# Design review: a minibinder against a Cystobacterineae JAB domain protein

The target is a JAB domain-containing protein from Cystobacterineae, and the sequence used may be a single domain of it.

Target sequence: MPDFGSFDNYSDALLAACPLILKQPNAVAGRPSDPNFRLHWQNSREYCAWIYLTPDGKYEMSMLATNYTQDNPLLRQCRLPPDVEHSRYSADQIGYVFAVHNHPYPDELSDGDIRFIVDQGLKHGFYIETEGRKIPLGIVAFFSNSLAATCDGFYQYIPATNELLKWTPEAEGHWRSDVIGEVLWDNGDYRIKRR

Starting binder, 92 residues: GFYHPPIKDEEDRELIRELIEALRRAAKSIGTPELRENLREVVRLQSILAKRYPYLRTELDFNEEAVENYINAIILGTVLNYQIWQMKELLR

Structure prediction before any mutation:
């Protein structure tokens, strides 16, 4: 694995993770309208990791995992281990910030993504506090709009607020966030209220 | 995820149905004085289920203190709904 590095803020860590994950073999499949999309999608893979905070105030990324599910055409999911294995810190010393993964094309978060991060919030907490700030736990899906490993955006779900967001780059390296929906839970299920 | 097989014992299935109703009552009572007592009933039933099926404790939070310390209505509603879904999966 290439050395991810160590960051002072989670935004830099998140933006570094995006191209690193999308450059992995078969992490991108293009768009559904592309002539060879079916072939690229059939060969595609998902990769996942935690972005976490260490006790010395640095944001890092766990070892990259990939799907161990077979090539089921209905499943492309990576199974992220619930705990970070760190050389210096135990799992209970780690602040869990983002479960990150790629979608091989610009697809929204799945039911499995949403339920997974709720489960992780139960285990690790729905916020971490650092330097007088609260950072909410989230799940993130990075995507490219093409077969190139460019970071063209990502979807985010925040269980602490039930907000669904889409992040896209703007000119000059700025990023725009849009709240695209809200998860509304009822009787063990949910619907998405679109904006 | 939640990857346990359905529970077939009818007495245990009835316990799970009772727990689903307790979870529904707790979720409906968010923001009311009845919430605390409704949450205690959820924890009681969860404890009985975990004694019968100890492997469920690794997948569910049966921590009475965590449930009582939830102060964020959005998070509590989300957690209770997640647990309703888990119990329904055991009845499929």
């Amino acid at each position: 694995m290439p050395d991810f590095g160590s960051f002072d803020n989670y935004s830099d860590a998140l933006l570094a993770a995006c191209p690193l994950i999308l450059k992995q073999p078969n992490a991108v499949a293009g768009r559904p309208s592309d002539p060879n999309f079916r072939l690229h999608w059939q060969n595609s893979r998902e990769y996942c990791a935690w972005i976490y905070l260490t006790p010395d105030g640095k944001y890092e990324m766990s070892m990259l995992a990939t799907n161990y599910t077979q090539d089921n055409p209905l499943l492309r999911q990576c199974r992220l281990p619930p705990d970070v294995e760190h050389s210096r810190y135990s799992a209970d010393q780690i602040g869990y910030v983002f479960a990150v993964h790629n979608h091989p094309y610009p697809d929204e978060l799945s039911d499995g993504d949403i339920r997974f991060i709720v489960d992780q919030g139960l285990k690790h907490g729905f916020y971490i506090e650092t330097e007088g700030r609260k950072i909410p736990l989230g799940i993130v899906a990075f995507f490219s709009n093409s077969l190139a490993a460019t970071c063209d955006g990502f979807y985010q779900y925040i269980p602490a607020t039930n907000e669904l967001l889409k992040w896209t780059p703007e000119a000059e390296g700025h990023w725009r966030s849009d709240v695209i929906g809200e998860v509304l839970w009822d009787n063990g299920d949910y619907r998405i209220k679109r904006r | 995820g939640f990857y346990h097989p359905p529970i077939k014992d009818e007495e245990d299935r009835e316990l799970i149905r009772e727990l689903i109703e307790a979870l529904r009552r707790a979720a409906k009572s968010i923001g009311t004085p009845e919430l605390r007592e409704n949450l205690r009933e959820v924890v009681r039933l969860q404890s009985i289920l975990a004694k019968r099926y100890p492997y469920l404790r690794t997948e569910l939070d049966f921590n009475e203190e965590a449930v009582e310390n939830y102060i964020n209505a959005i998070i509590l509603g989300t957690v209770l709904n997640y647990q309703i879904w888990q119990m329904k999966e055991l009845l499929r």

The target site combines a helical stretch (R115, V118, D119, L122) with strands and loops carrying F126 and Y127, Y157 and P159 to N162, and W185 to D189. The starting binder meets it mainly through helix 4, from I74 to K88, with R24 reaching in from helix 1. All structures and binding outcomes here are computational predictions, and none comes from an assay.

## Step 1: I74V

The I74V variant is compared with the starting design, and its predicted binding is about equivalent. Isoleucine and valine both rest against target T161 from helix 4, so the extra methyl group appears dispensable. The starting design remains the current lead.

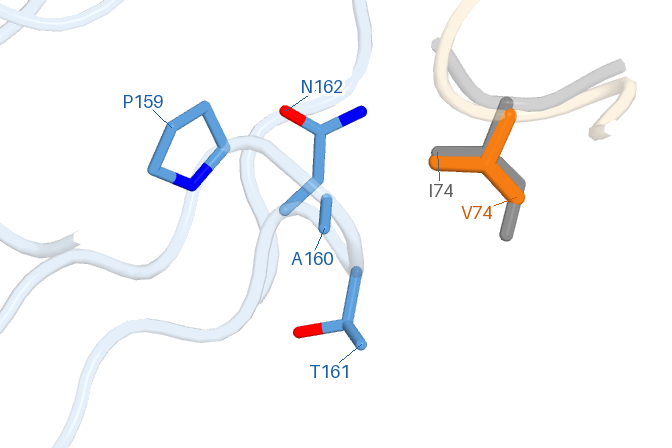
I74V beside target P159 to N162, with the old side chain in gray, the new one in orange and target residues in blue. Throughout, dashed lines are the polar contacts of just the one model drawn; a bond that most other predictions lack is treated as absent in the text.

## Step 2: I84Y

Applied to the current lead, I84Y is predicted to disfavor binding. Tyrosine lies against target N187 and G188 from helix 4, as isoleucine does, but binder R24 and K88 lose their hydrogen bonds to N187. The larger ring may disturb the fit around this loop. New packing of binder L60 against target L122 and F126 does not compensate, and the edit is dropped.

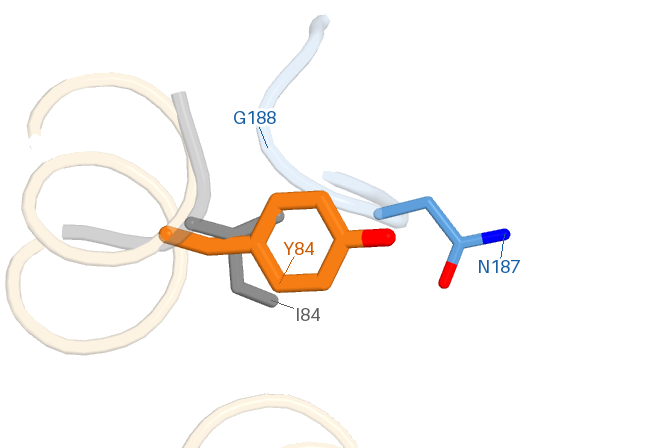
I84Y beside target N187 and G188.

## Step 3: Y82N

Y82N is expected to make the binder far less potent than the current lead. From helix 4, tyrosine spans target R115, V118, D119 and L122 and hydrogen bonds to D119. Asparagine is probably too short to cover that helical face, although the variant has no reliable modelled placement to confirm this. Y82 stays.

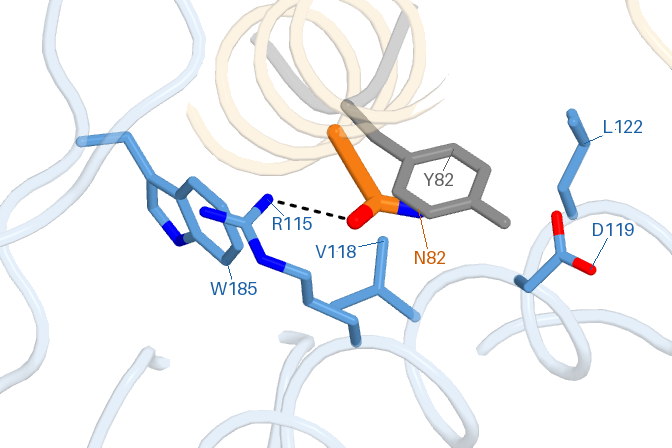
Y82N with target R115, V118, D119, L122 and W185.

## Step 4: I75T, Y82E and K88I

The variant combining I75T, Y82E and K88I is predicted to bind far worse than the current lead. In the lead, I75 touches target F126, Y127 and A160, Y82 covers the target helix, and K88 hydrogen bonds to the backbone of target N187. The variant cannot be placed with confidence, and no single one of these helix 4 edits can be blamed. None is kept.

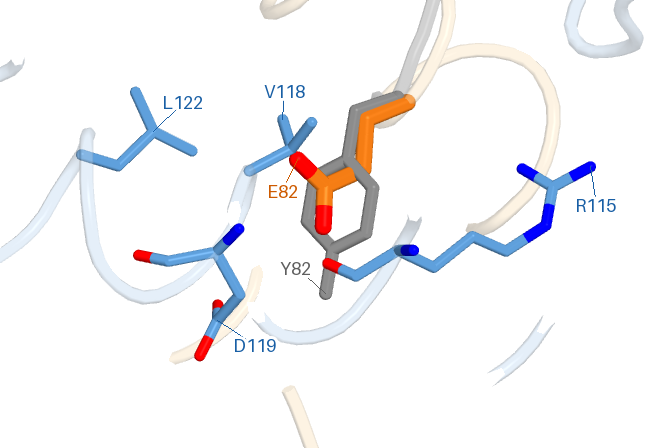
Y82E near target R115, V118, D119 and L122, with the variant laid onto the earlier design's pose.

## Step 5: I74F

In the current lead, I74F strongly disfavors modelled binding. Phenylalanine extends the contact from target T161 to A160 and N162, while binder T78 loses its hydrogen bond to target W185. The ring may gain its extra surface at the expense of the fit one helical turn away. The lead is unchanged.

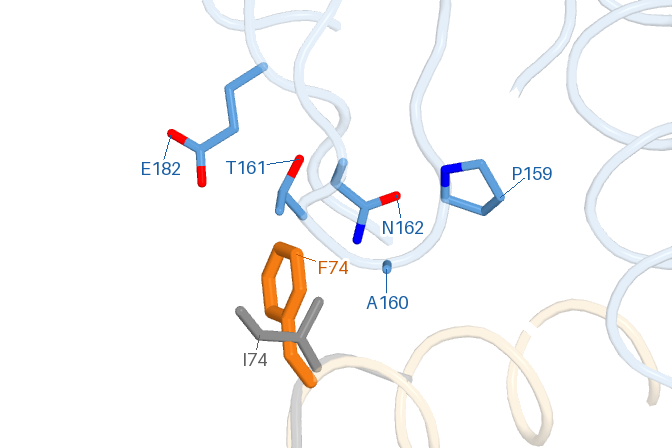
I74F with target P159 to N162 and E182.

## Step 6: T78L, N81D and W85F

Together, T78L, N81D and W85F are expected to leave the binder far less potent than the current lead. Leucine lacks the hydroxyl through which T78 bonds to target N162 and W185. Aspartate lacks the hydrogen bond donor of N81, which engages the target backbone from D186 to G188. Phenylalanine shrinks the ring that meets target R115 and G188. With no dependable pose, these possible costs on helix 4 cannot be separated, and all three edits are discarded.

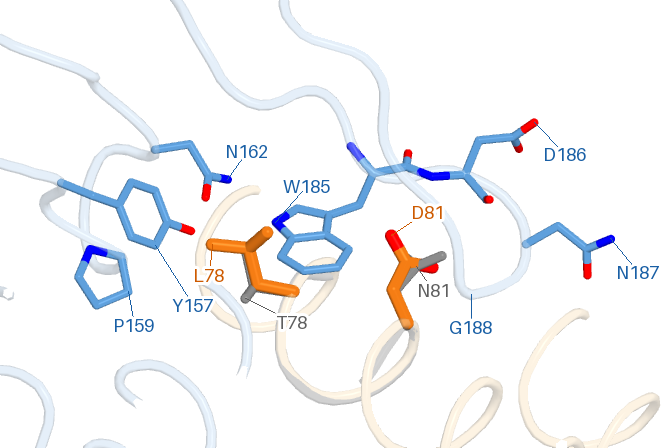
N81D and T78L near target N162 and W185 to G188, with the variant laid onto the earlier design's pose.

## Step 7: R24N

Set against the current lead, the R24N variant is predicted to bind better. Asparagine keeps the hydrogen bond from helix 1 to target N187 and adds packing against the same residue. A compact amide may suit this partner better than a long, flexible arginine. The R24N variant becomes the current lead.

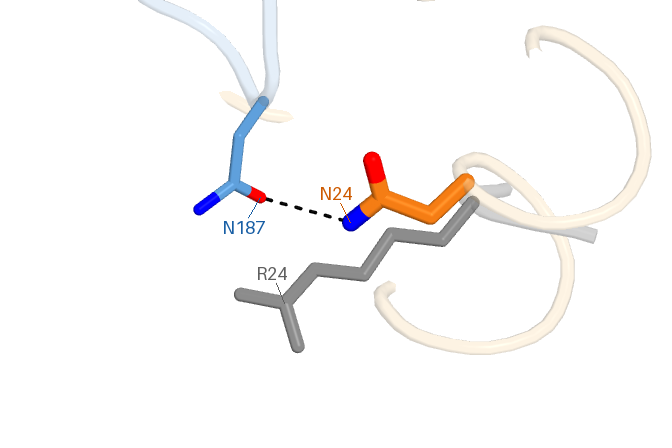
R24N beside target N187.

## Step 8: E59D

Applied to the current lead, E59D is roughly binding-neutral in the predictions. Glutamate at this helix 3 position makes no consistent target contact, whereas aspartate sits near the similarly negative target D119. Any repulsion seems to matter little, and the lead retains E59.

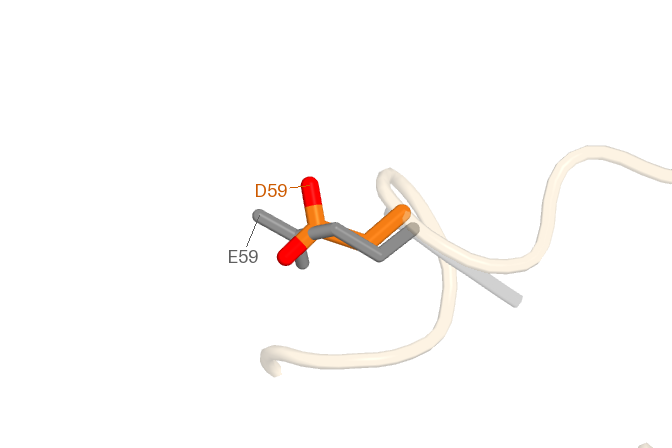
E59D, with no target residue close enough to be drawn.

## Step 9: I74H

I74H is expected to render the binder less potent than the current lead. Isoleucine in this lead sits against target T161 and N162, while histidine only grazes them, along with A160 and E182. The polar ring appears to fit less snugly than a branched aliphatic group, and it is not kept.

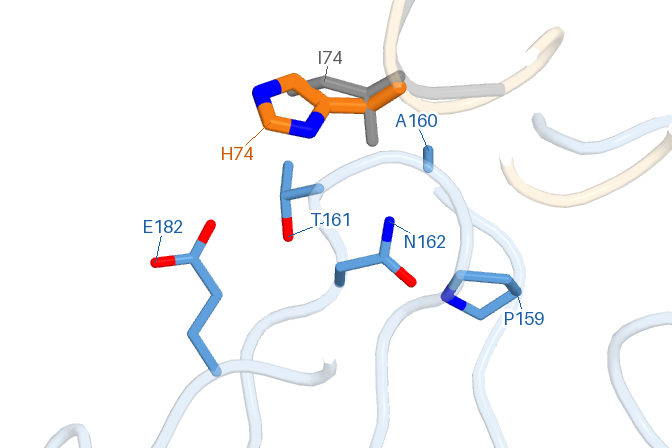
I74H with target P159 to N162 and E182.

## Step 10: Y82R

The Y82R variant has far worse computed binding than the current lead. Arginine forms a salt bridge with target D119 and still touches L122, but gives up tyrosine's packing against R115 and V118. The binder also shifts, and its T78 loses the hydrogen bond to target W185. Charge pairing apparently cannot replace the ring's broad contact, so Y82 stays.

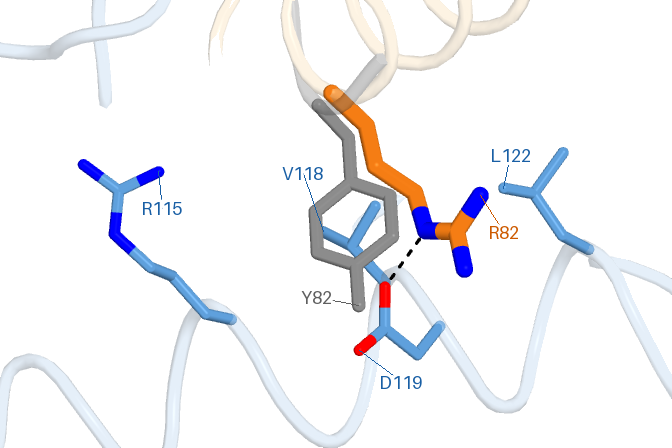
Y82R facing target R115, V118, D119 and L122.

## Step 11: N81W

Introduced into the current lead, N81W strongly disfavors predicted binding. Tryptophan lies along target W185 to G188 without asparagine's hydrogen bonds to that backbone. Binder N24 also loses its bond to target N187, and binder I74 leaves target T161 and N162. New contacts, from binder Y3 to target R79 and from binder T58 and E59 to target L122, do not make up for this. The small amide seems important for holding the loop, and the edit is dropped.

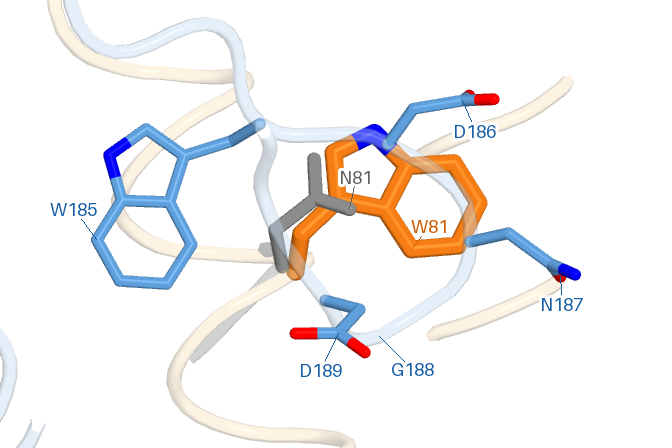
N81W along target W185 to D189.

## Step 12: Y82E

On its own, Y82E is expected to make the binder less potent than the current lead. Glutamate forms a salt bridge with target R115 and keeps contact with V118 and L122, but puts a negative charge near D119, tyrosine's hydrogen bond partner. With opposite charges side by side, this patch may prefer a long, neutral side chain. The lead keeps Y82.

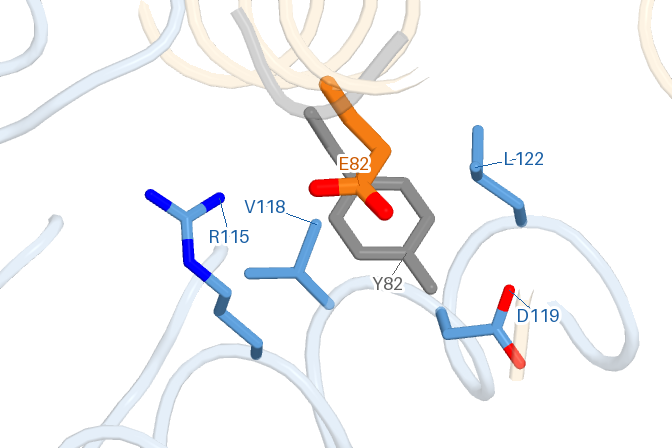
Y82E facing target R115, V118, D119 and L122.

## Step 13: T78E

Compared with the current lead, the T78E variant is predicted to bind far worse. Threonine nestles against target V118 and W185 and hydrogen bonds to N162 and W185. A longer, charged group is probably hard to bury there, though no trustworthy pose shows where it goes. T78 stays.

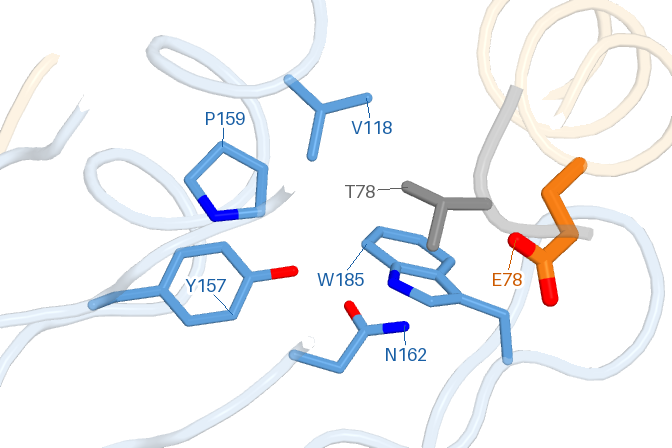
T78E among target V118, Y157, P159, N162 and W185.

## Step 14: I84Y

Applied to the current lead, which now carries N24, I84Y strongly disfavors computed binding. Isoleucine rests on target N187 and G188, whereas the tyrosine variant has no convincing placement. The direction matches step 2, suggesting that the ring fits poorly with either residue at binder position 24. The lead is unchanged.

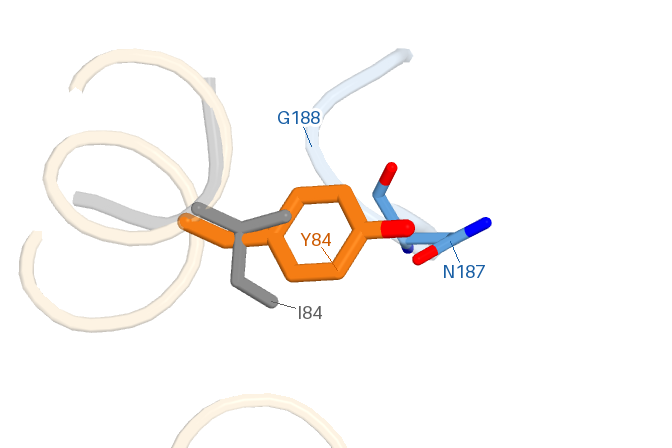
I84Y near target N187 and G188, with the variant laid onto the earlier design's pose.

## Step 15: I74Y

I74Y is expected to leave the binder less potent than the current lead. Packing moves from target T161 and N162 to A160 and T161, and binder T78 loses its hydrogen bond to target W185. The same loss with phenylalanine suggests that bulk here unsettles the neighboring threonine. The edit is not kept.

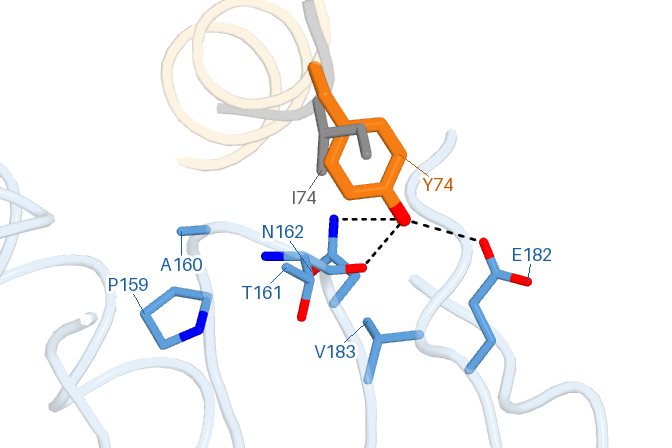
I74Y with target P159 to N162, E182 and V183.

## Step 16: F62H

The F62H variant shows better modelled binding than the current lead. Phenylalanine on helix 3 has no lasting target contact, while histidine touches target L122 and hydrogen bonds to its backbone. The ring nitrogens offer polar chemistry that phenylalanine lacks, which plausibly extends the interface. This variant, carrying R24N and F62H, becomes the current lead.

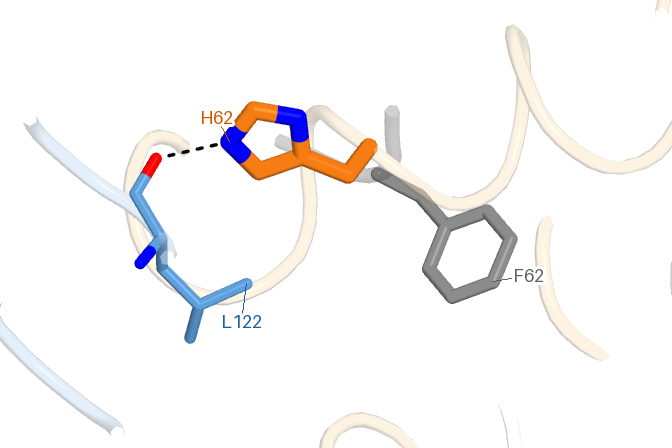
F62H beside target L122.

## Step 17: N81R

In the current lead, N81R is predicted to disfavor binding strongly. Asparagine sits against target W185 and D186 and bonds to the backbone of D186, N187 and G188. Arginine can donate hydrogen bonds too, but is probably too long for this geometry, and the variant cannot be placed reliably. N81 stays.

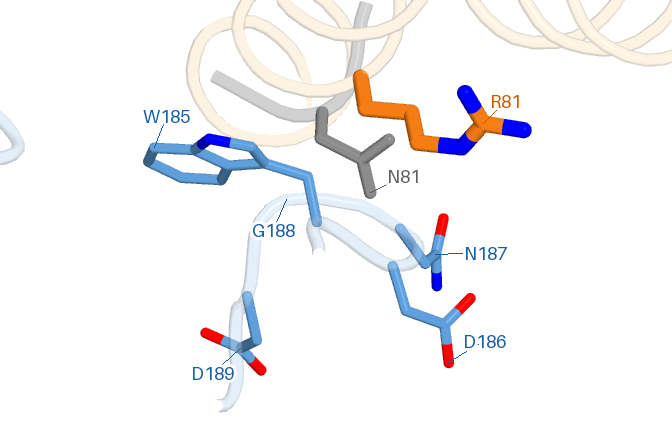
N81R along target W185 to D189.

## Step 18: L19F, T58E and I74V

Together, L19F, T58E and I74V are expected to make the binder more potent than the current lead. Positions 19 (helix 1) and 58 (helix 3) have no stable target contact before or after, and valine at 74 keeps target T161 but lets go of N162. Binder K28 gains a salt bridge with target D186, while binder N81 stops packing against that residue.

The salt bridge may help, but the contacts do not show which edit brings it about, and I74V alone is about neutral in the starting design. All three edits are carried forward.

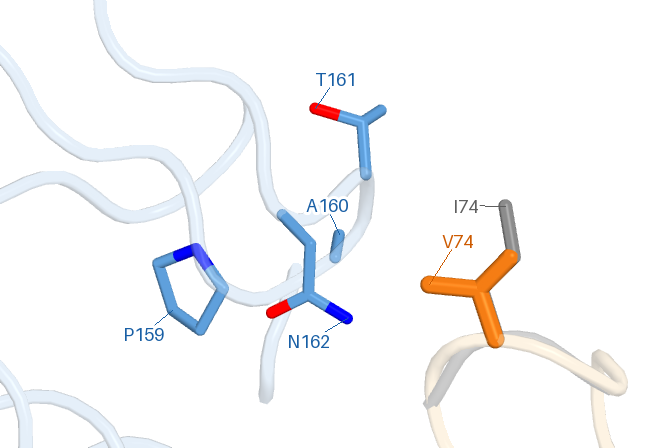
I74V beside target P159 to N162.

## The resulting design

The best design overall carries L19F, R24N, T58E, F62H and I74V. It is predicted to bind far better than the start, with a confidently modelled interface. In that model, binder N24 and H62 still touch target N187 and L122 respectively, but their earlier hydrogen bonds are absent, so those bonds are less certain than the packing.

Final sequence: GFYHPPIKDEEDRELIREFIEALNRAAKSIGTPELRENLREVVRLQSILAKRYPYLREELDHNEEAVENYINAVILGTVLNYQIWQMKELLR

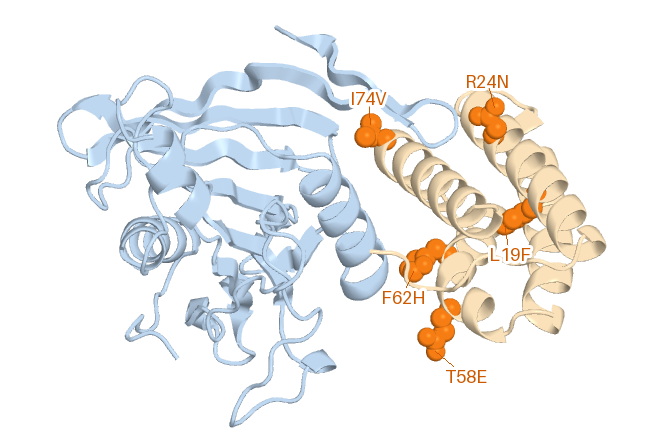
The whole final complex, with the target in pale blue, the binder in pale orange and side chains that differ from the start as orange spheres.

## What this target wants from a binder

The predictions favor an interface carried by binder helix 4, especially T78, N81 and Y82. Position 78 suits a small hydroxyl-bearing side chain between target N162 and W185. Position 81 suits a short, neutral amide that bonds to the target backbone from D186 to G188. Position 82 suits tyrosine, which covers the target helix and bonds to D119.

Around this core, they favor branched aliphatic side chains: valine or isoleucine at 74, and isoleucine at 84. Binder I75 and V79 cover the hydrophobic patch around target F126, while W85 meets target R115 and K88 the backbone of target N187, though none of these four is tested alone. At the edges, asparagine at 24 and histidine at 62 improve predicted binding, and the salt bridge from binder K28 to target D186 may be worth preserving.

The predictions argue against rings at 74, glutamate at 78, large side chains at 81, short or charged replacements at 82, and tyrosine at 84. In these models, extra packing or a new salt bridge does not pay when it costs the hydrogen bonds of helix 4.